Q: The target is a DUF3168 domain-containing protein: MIQTSLWPLQQAIFQRLSTDAAVMAIATGVHDAVEDGLVHPYITIGAPTTDPLATKNTFKEEVSVVIHAWSTYSGKKEAQEMLNTIMQAIGKGLSIEGPFKLLSVSYPSLQVIDDIDPRIKHGLASFTFTIKNI

The starting design is an 87-residue minibinder: GEKAHKAEMSKLLKQKKKDGKASIAEAKARLKKEKDGDKRAVLKELLKVLKRMKKAFKEYARKFLNDEDDDEYYSLMEQVFILYKQL

Predicted starting complex, target first:
């Protein structure tokens, strides 16, 4: 029976980030969705997208997730440090529930962009996870 | 103001220094328990990189507060990520 890893992966990322001491020292919170009234700086986990990899013996998913940092610091450095902290936390590994094994995680693409609100610095950490359905 | 921003960033840097020390301690403790030779080699290399980051932290912090990039320090962060993936 093959199941998609999207929700288990999102939960694993949430658990990894929300229990990491360095992450919780730099961010007010980690959220699965953007909500009104969140206090900066905070982190949101973007919705995972998948591009299934199939082999004749196993089913694998290549799942892309963007993790967002939202900062109101006057320069880019807080957002940059938040992205580095997120990267380090993800690098320590994830515990994924269900019939899934994390095979690899990409080195992320990191960037800070300007938001429509010029007071906001928007950091993006783009990861690809390769997950085996076992 | 500017003073408030720098004080806030200084607090962030102090926490990062503390996290670096904790990471070194954690890697040492893990190495003490690890029996797999390949993982032991990775942990030894991770410790080398973490200690280099600790030594380089003062210059990183100076550049951070001046809104400058420290490519050498970023390279060390990348190495840590790659090493953690091997554990």
């Amino acid at each position: 029976m093959i199941q998609t890893s999207l929700w288990p992966l999102q939960q694993a990322i949430f658990q990894r980030l929300s229990t990491d001491a360095a992450v919780m020292a730099i961010a007010t919170g980690v959220h699965d969705a953007v909500e009104d009234g969140l206090v900066h700086p905070y982190i949101t986990i973007g919705a995972p997208t998948t591009d299934p990899l199939a082999t004749k013996n196993t089913f694998k998913e290549e799942v892309s997730v963007v993790i967002h940092a939202w900062s109101t610091y006057s320069g880019k450095k807080e957002a940059q440090e938040m992205l580095n902290t997120i990267m380090q936390a993800i690098g320590k590994g994830l515990s994924i529930e269900g019939p899934f094994k994390l095979l690899s995680v990409s080195y992320p693409s990191l960037q800070v962009i300007d938001d429509i609100d010029p007071r906001i610095k928007h950091g993006l950490a783009s990861f690809t996870f390769t997950i085996k359905n076992i | 103001g500017e003073k408030a921003h720098k004080a806030e960033m200084s607090k962030l840097l102090k926490q990062k220094k503390k996290d670096g020390k904790a990471s070194i301690a954690e890697a040492k403790a893990r190495l003490k328990k690890e029996k797999d030779g390949d993982k032991r080699a990775v942990l030894k290399e991770l410790l080398k990189v973490l200690k280099r980051m600790k030594k380089a932290f003062k210059e990183y912090a100076r550049k951070f507060l001046n809104d400058e990039d420290d490519d050498e320090y970023y390279s060390l962060m990348e190495q840590v990520f790659i090493l953690y993936k091997q554990l």

How does it sit?

A: Its first helix lies against the target's Ala22, Ile26 and Tyr73. Its second helix and the following loop meet target Lys77 and Glu81, and its third helix covers the surface around target Met87 and Tyr107. All structures and binding changes here are predictions, not measurements.

Q: Would you expect arginine in place of the binder's Glu8 to destabilise the complex?

A: No, it is likely much more stable. Glu8 sits near the target's Glu78, whereas arginine forms a salt bridge with it and touches target Pro41. Turning repulsion into attraction probably explains the gain. This mutant becomes the best design so far, and further mutations build on it.

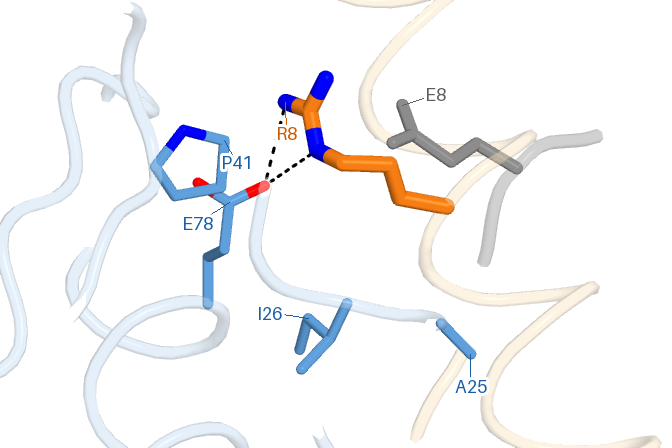
Arginine (orange) in place of Glu8 (gray), with target Pro41 and Glu78 in blue. In every panel, a dashed line is a polar contact in that particular model; some don't hold up in repeat predictions, and the text doesn't count them.

Q: What would you expect from tryptophan in place of Phe64 with methionine in place of Glu68?

A: Expect much weaker binding, probably. Tryptophan keeps the contact with target Glu81 and adds Lys77, while position 68 retains its backbone hydrogen bond to that lysine. Binder Asp67 stops resting on target Tyr73, but that hardly explains so large a drop.

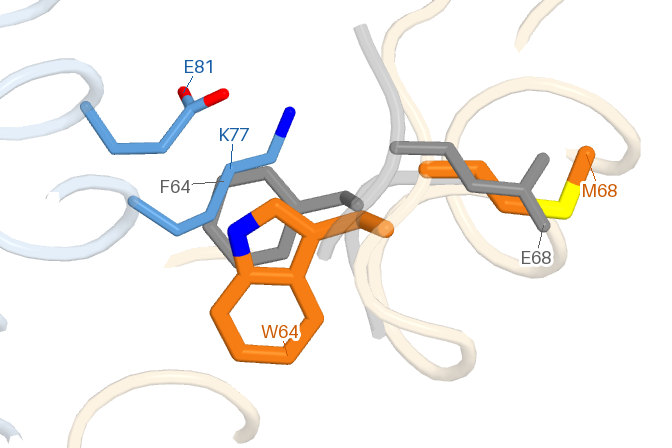
Tryptophan and methionine in place of Phe64 and Glu68, with target Lys77 and Glu81.

Q: Is binding lower or higher with leucine in place of Asp67 and valine in place of Phe81?

A: Far lower, as predicted. Leucine cannot keep Asp67's hydrogen bond to target Tyr73. Phe81 spans a broad target patch including Met87, Tyr107, Pro108 and Phe127, while valine reaches only Met87 and Tyr107. Either loss could contribute.

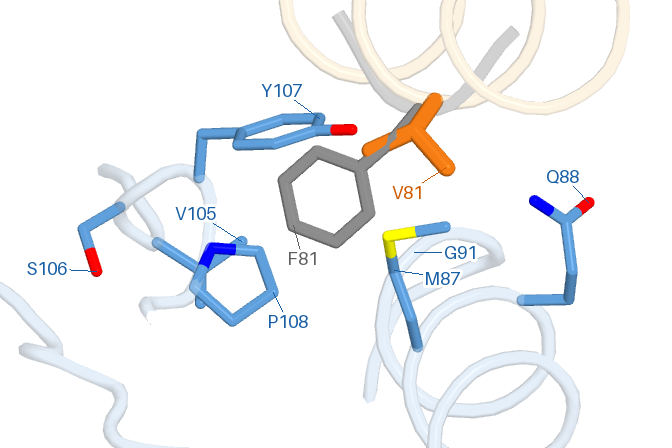
Valine in place of Phe81, with target Met87, Tyr107 and Pro108.

Q: Would glutamate in place of Lys54 destabilise the complex?

A: No, stability likely stays about the same. Neither side chain steadily touches the target from this second-helix position, which may be why reversing the charge matters little. Lys54 stays.

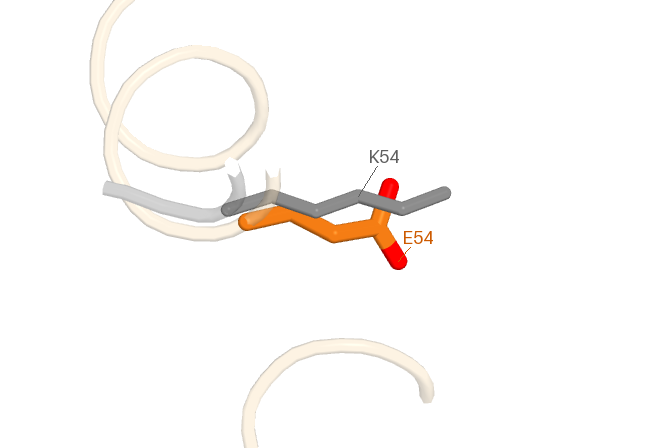
Glutamate in place of Lys54, with no target residue nearby.

Q: What should happen with tryptophan in place of the binder's Glu78?

A: Expect weaker binding. The glutamate lies against target Tyr107, and tryptophan adds Met87, Pro108 and Leu110. However, binder Phe81 loses target Val105, and binder Lys16 loses its hydrogen bond to target Thr85. The bulky ring may disturb the surrounding fit.

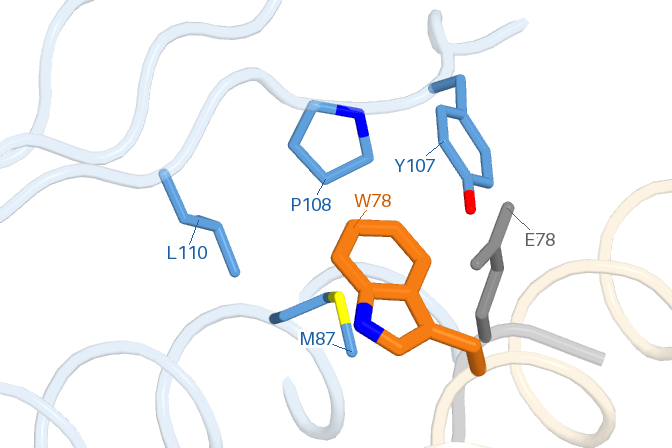
Tryptophan in place of binder Glu78, with target Met87, Tyr107, Pro108 and Leu110.

Q: Is binding lower or higher with glutamine in place of Glu68 and asparagine in place of Tyr84?

A: Neither; predicted binding is essentially the same. The backbone hydrogen bond from position 68 to target Lys77 survives, and asparagine, like tyrosine, only grazes target Gly91. Neither mutation is kept.

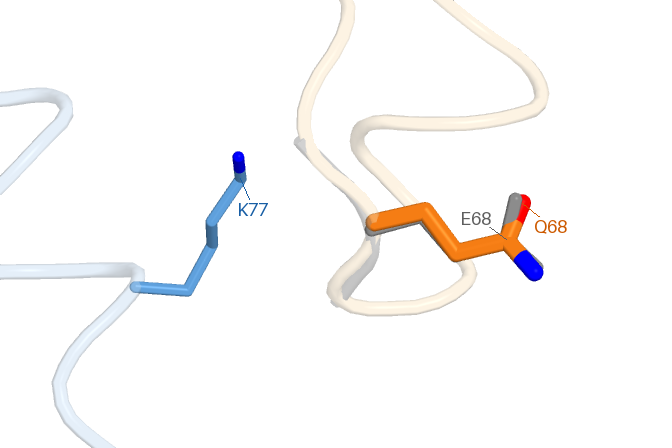
Glutamine in place of Glu68, with target Lys77.

Q: Would you expect tryptophan in place of Glu2 and asparagine in place of Tyr60 to destabilise the complex?

A: Yes, likely by a lot. Position 2 just brushes target Tyr73 either way. Tyr60's hydrogen bond to target Glu81 disappears, presumably because asparagine is too short, though this mutant cannot separate the two effects.

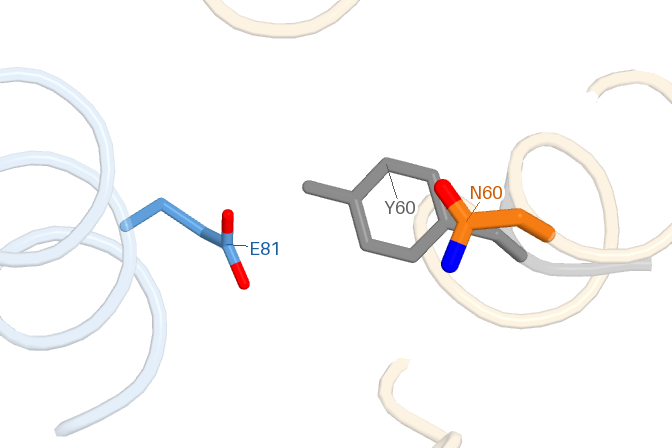
Asparagine in place of Tyr60, with target Glu81.

Q: What would you expect from aspartate in place of Ser23 with proline in place of Lys58?

A: Stronger binding, probably. Ser23 has no lasting target contact, but aspartate forms a salt bridge from the first helix to target Lys92. Position 58 stays off the interface, and proline usually strains a helix. The bridge is a plausible cause, though not isolated. Both mutations join Arg8 in the best design so far.

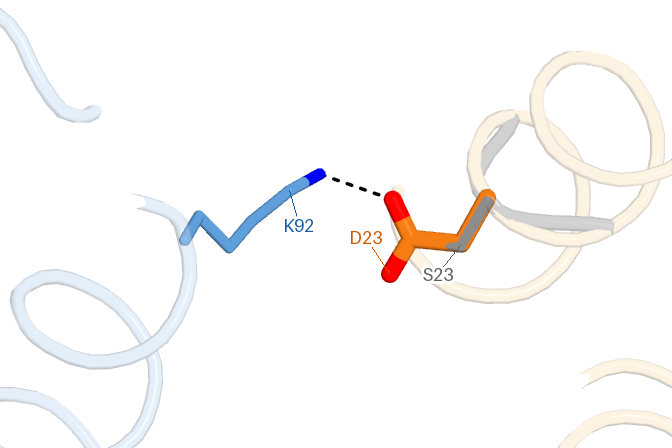
Aspartate in place of Ser23, with target Lys92.

Q: Is binding lower or higher with phenylalanine in place of the binder's Glu78?

A: Lower, in the prediction. The ring touches target Tyr107 as glutamate does, but binder Met77 loses target Met87 and binder Phe81 loses target Val105. As with tryptophan, an aromatic side chain here seems to unsettle its neighbours.

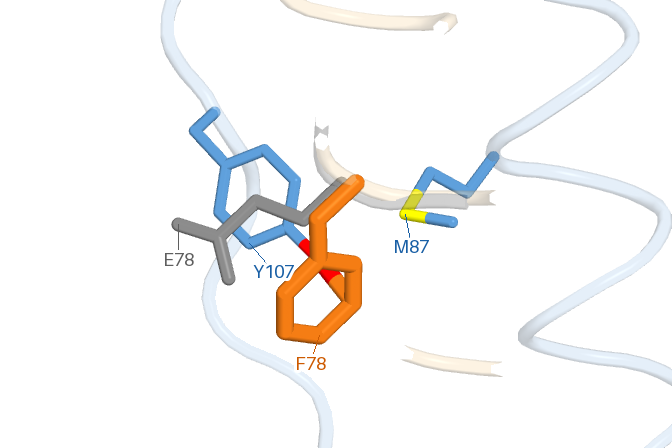
Phenylalanine in place of binder Glu78, with target Met87 and Tyr107.

Q: Would valine in place of Asp19 destabilise the complex?

A: Yes, it is likely far less stable. Local contacts don't explain this, since valine removes a like charge near target Asp20 and rests on Ala22. Further along, binder His5 loses target Glu78 and binder Met9 loses target Ile26, suggesting that the first helix shifts.

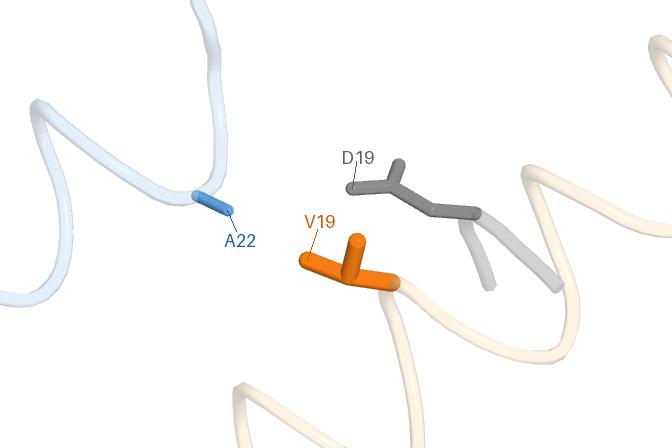
Valine in place of Asp19, with target Ala22.

Q: What should happen with tryptophan in place of both Gln15 and the binder's Glu78?

A: Expect much weaker binding. Trp15 adds target Ala25 to glutamine's contacts with Ala21 and Ala22. Trp78 trades target Tyr107 for Met87, Pro108 and Leu110, and binder Phe81 again loses target Val105. The added bulk may cost more than it brings.

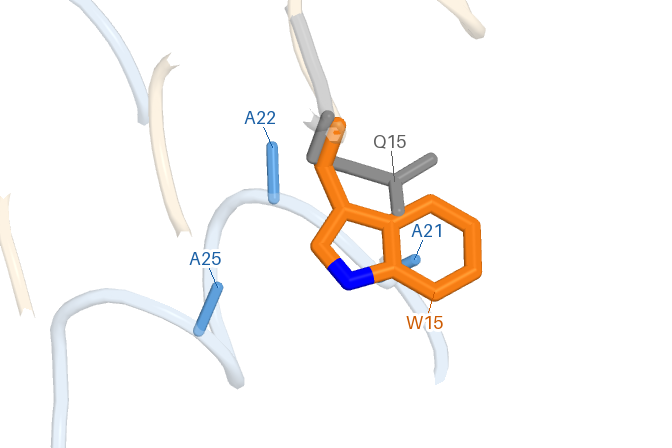
Tryptophan in place of Gln15, with target Ala21, Ala22 and Ala25.

Q: Is binding lower or higher with only valine in place of Phe81?

A: Predicted binding is lower. Valine keeps target Met87 and Tyr107 but gives up Gly91, Val105, Ser106, Pro108 and Phe127. With this mutation isolated, it appears that a small hydrophobic side chain cannot fill the patch as the ring does.

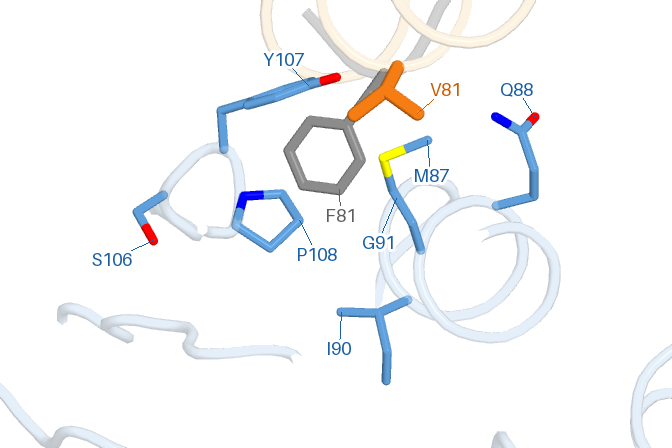
Valine in place of Phe81, with target Met87, Gly91, Tyr107 and Pro108.

Q: Would you expect tryptophan in place of Arg8 and tyrosine in place of Phe81 to destabilise the complex?

A: Yes, probably severely. Tryptophan lies against target Ile26, Glu78, Glu81 and Met82 and hydrogen-bonds to Ile26's backbone, but forfeits the salt bridge. Tyrosine bonds to the backbone of target Ser106 while losing Val105 and Phe127. Either exchange could be responsible.

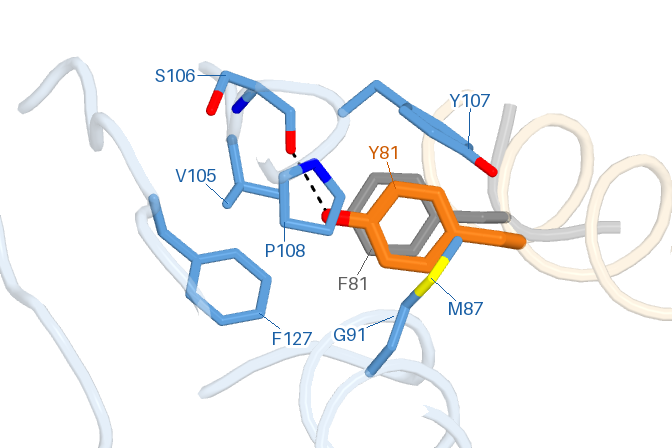
Tyrosine in place of Phe81, with target Val105, Ser106, Tyr107 and Phe127.

Q: What would you expect from histidine in place of Tyr74?

A: Weaker binding, likely. From the third helix, tyrosine hydrogen-bonds to target Lys77 and Glu81. The shorter histidine keeps Glu81 but swaps Lys77 for target Asn84, and packing thins further along the helix. Tyrosine's reach seems to suit this spot better.

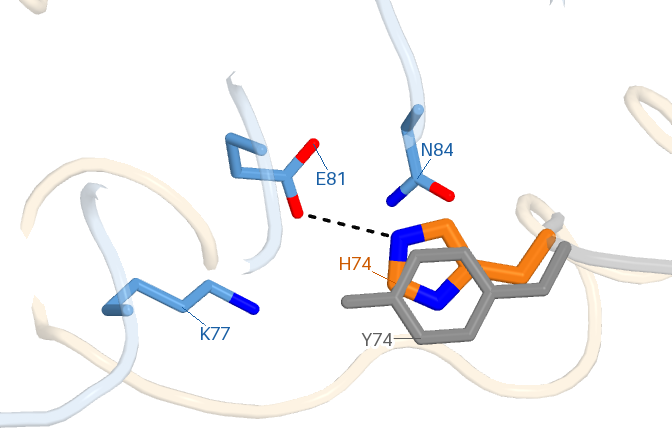
Histidine in place of Tyr74, with target Lys77, Glu81 and Asn84.

Q: Is binding lower or higher with isoleucine in place of His5 and valine in place of Met9?

A: Much lower, by prediction. His5 hydrogen-bonds to target Glu78, and Met9 lies against that residue and target Ile26. Both replacements touch only target Tyr73, so together they probably loosen this end of the first helix.

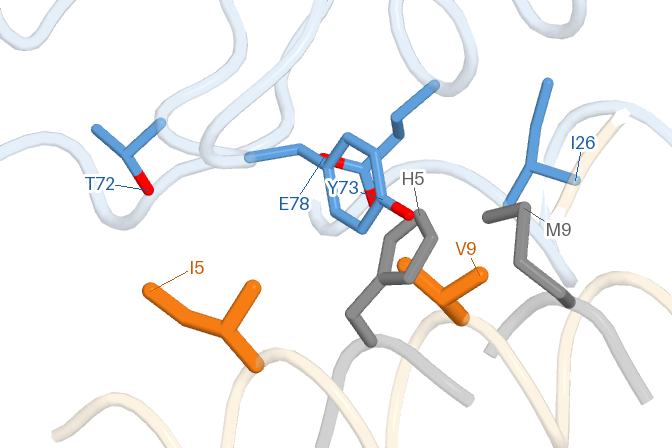
Isoleucine and valine in place of His5 and Met9, with target Ile26, Tyr73 and Glu78.

Q: Would isoleucine in place of Arg8 and histidine in place of Met77 destabilise the complex?

A: Yes, that is likely. Isoleucine touches target Ile26 and Pro41 but cannot form the salt bridge to target Glu78. Histidine gains hydrogen bonds to target Asn84 and Gln88 while losing methionine's contact with Met87. Each mutation's share is unclear.

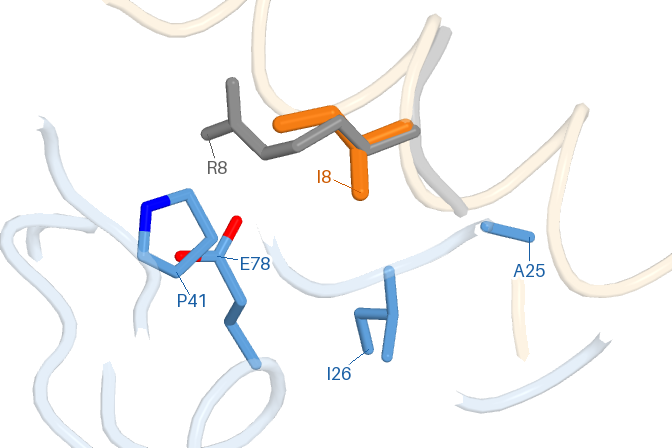
Isoleucine in place of Arg8, with target Ile26, Pro41 and Glu78.

Q: What should happen with phenylalanine in place of Leu12 and glycine in place of Asp67?

A: Expect weaker binding. Phenylalanine keeps leucine's contacts with target Ala22 and Ile26 and adds Ala25 and Thr85, but binder Lys16 loses its bond to that threonine. Glycine gives up the hydrogen bond to target Tyr73. Crowding, a looser loop or both may be the cause.

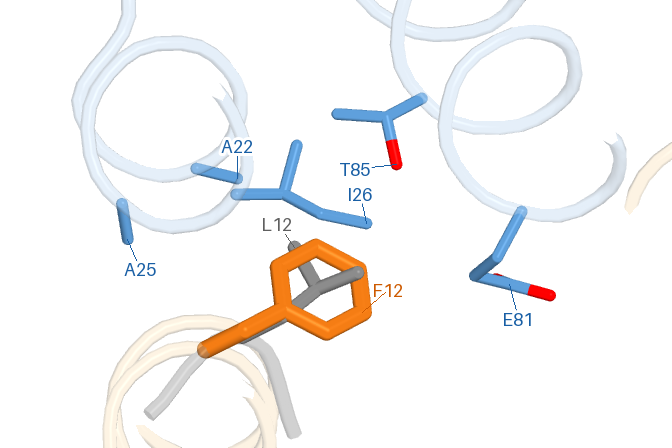
Phenylalanine in place of Leu12, with target Ala22, Ala25, Ile26 and Thr85.

Q: Which design is best overall?

A: The one with arginine in place of Glu8, aspartate in place of Ser23 and proline in place of Lys58. Its interface is modelled confidently, and it is predicted to bind far better than the start: GEKAHKARMSKLLKQKKKDGKADIAEAKARLKKEKDGDKRAVLKELLKVLKRMKKAFPEYARKFLNDEDDDEYYSLMEQVFILYKQL

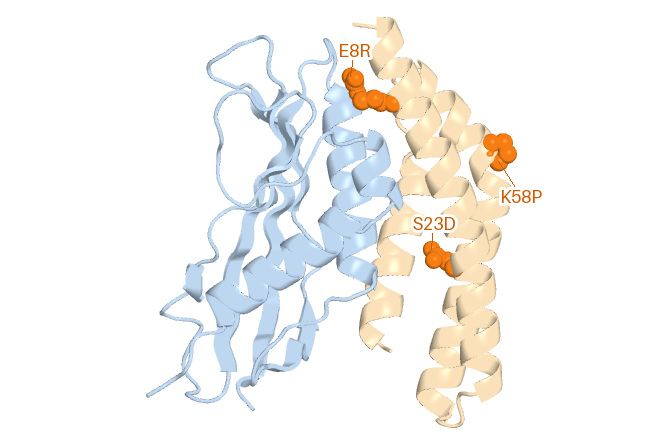
The final complex, with the target pale blue, the binder pale orange and the changed side chains as orange spheres.

Q: What does this target want from a binder?

A: The predictions favour complementary charges: arginine at binder position 8 facing target Glu78 and, less certainly, aspartate at 23 facing target Lys92. They favour phenylalanine at 81 for the patch around target Met87 and Tyr107, tyrosine at 74 to reach target Lys77 and Glu81, and keeping binder Asp19. Paired mutations suggest also preserving the binder's His5, Met9, Tyr60 and Asp67.

They argue against an acid at binder position 8, valine at 19 or 81, and tryptophan or phenylalanine at 78. A larger side chain that touches more of the target can still lower predicted binding, so check what its neighbours lose.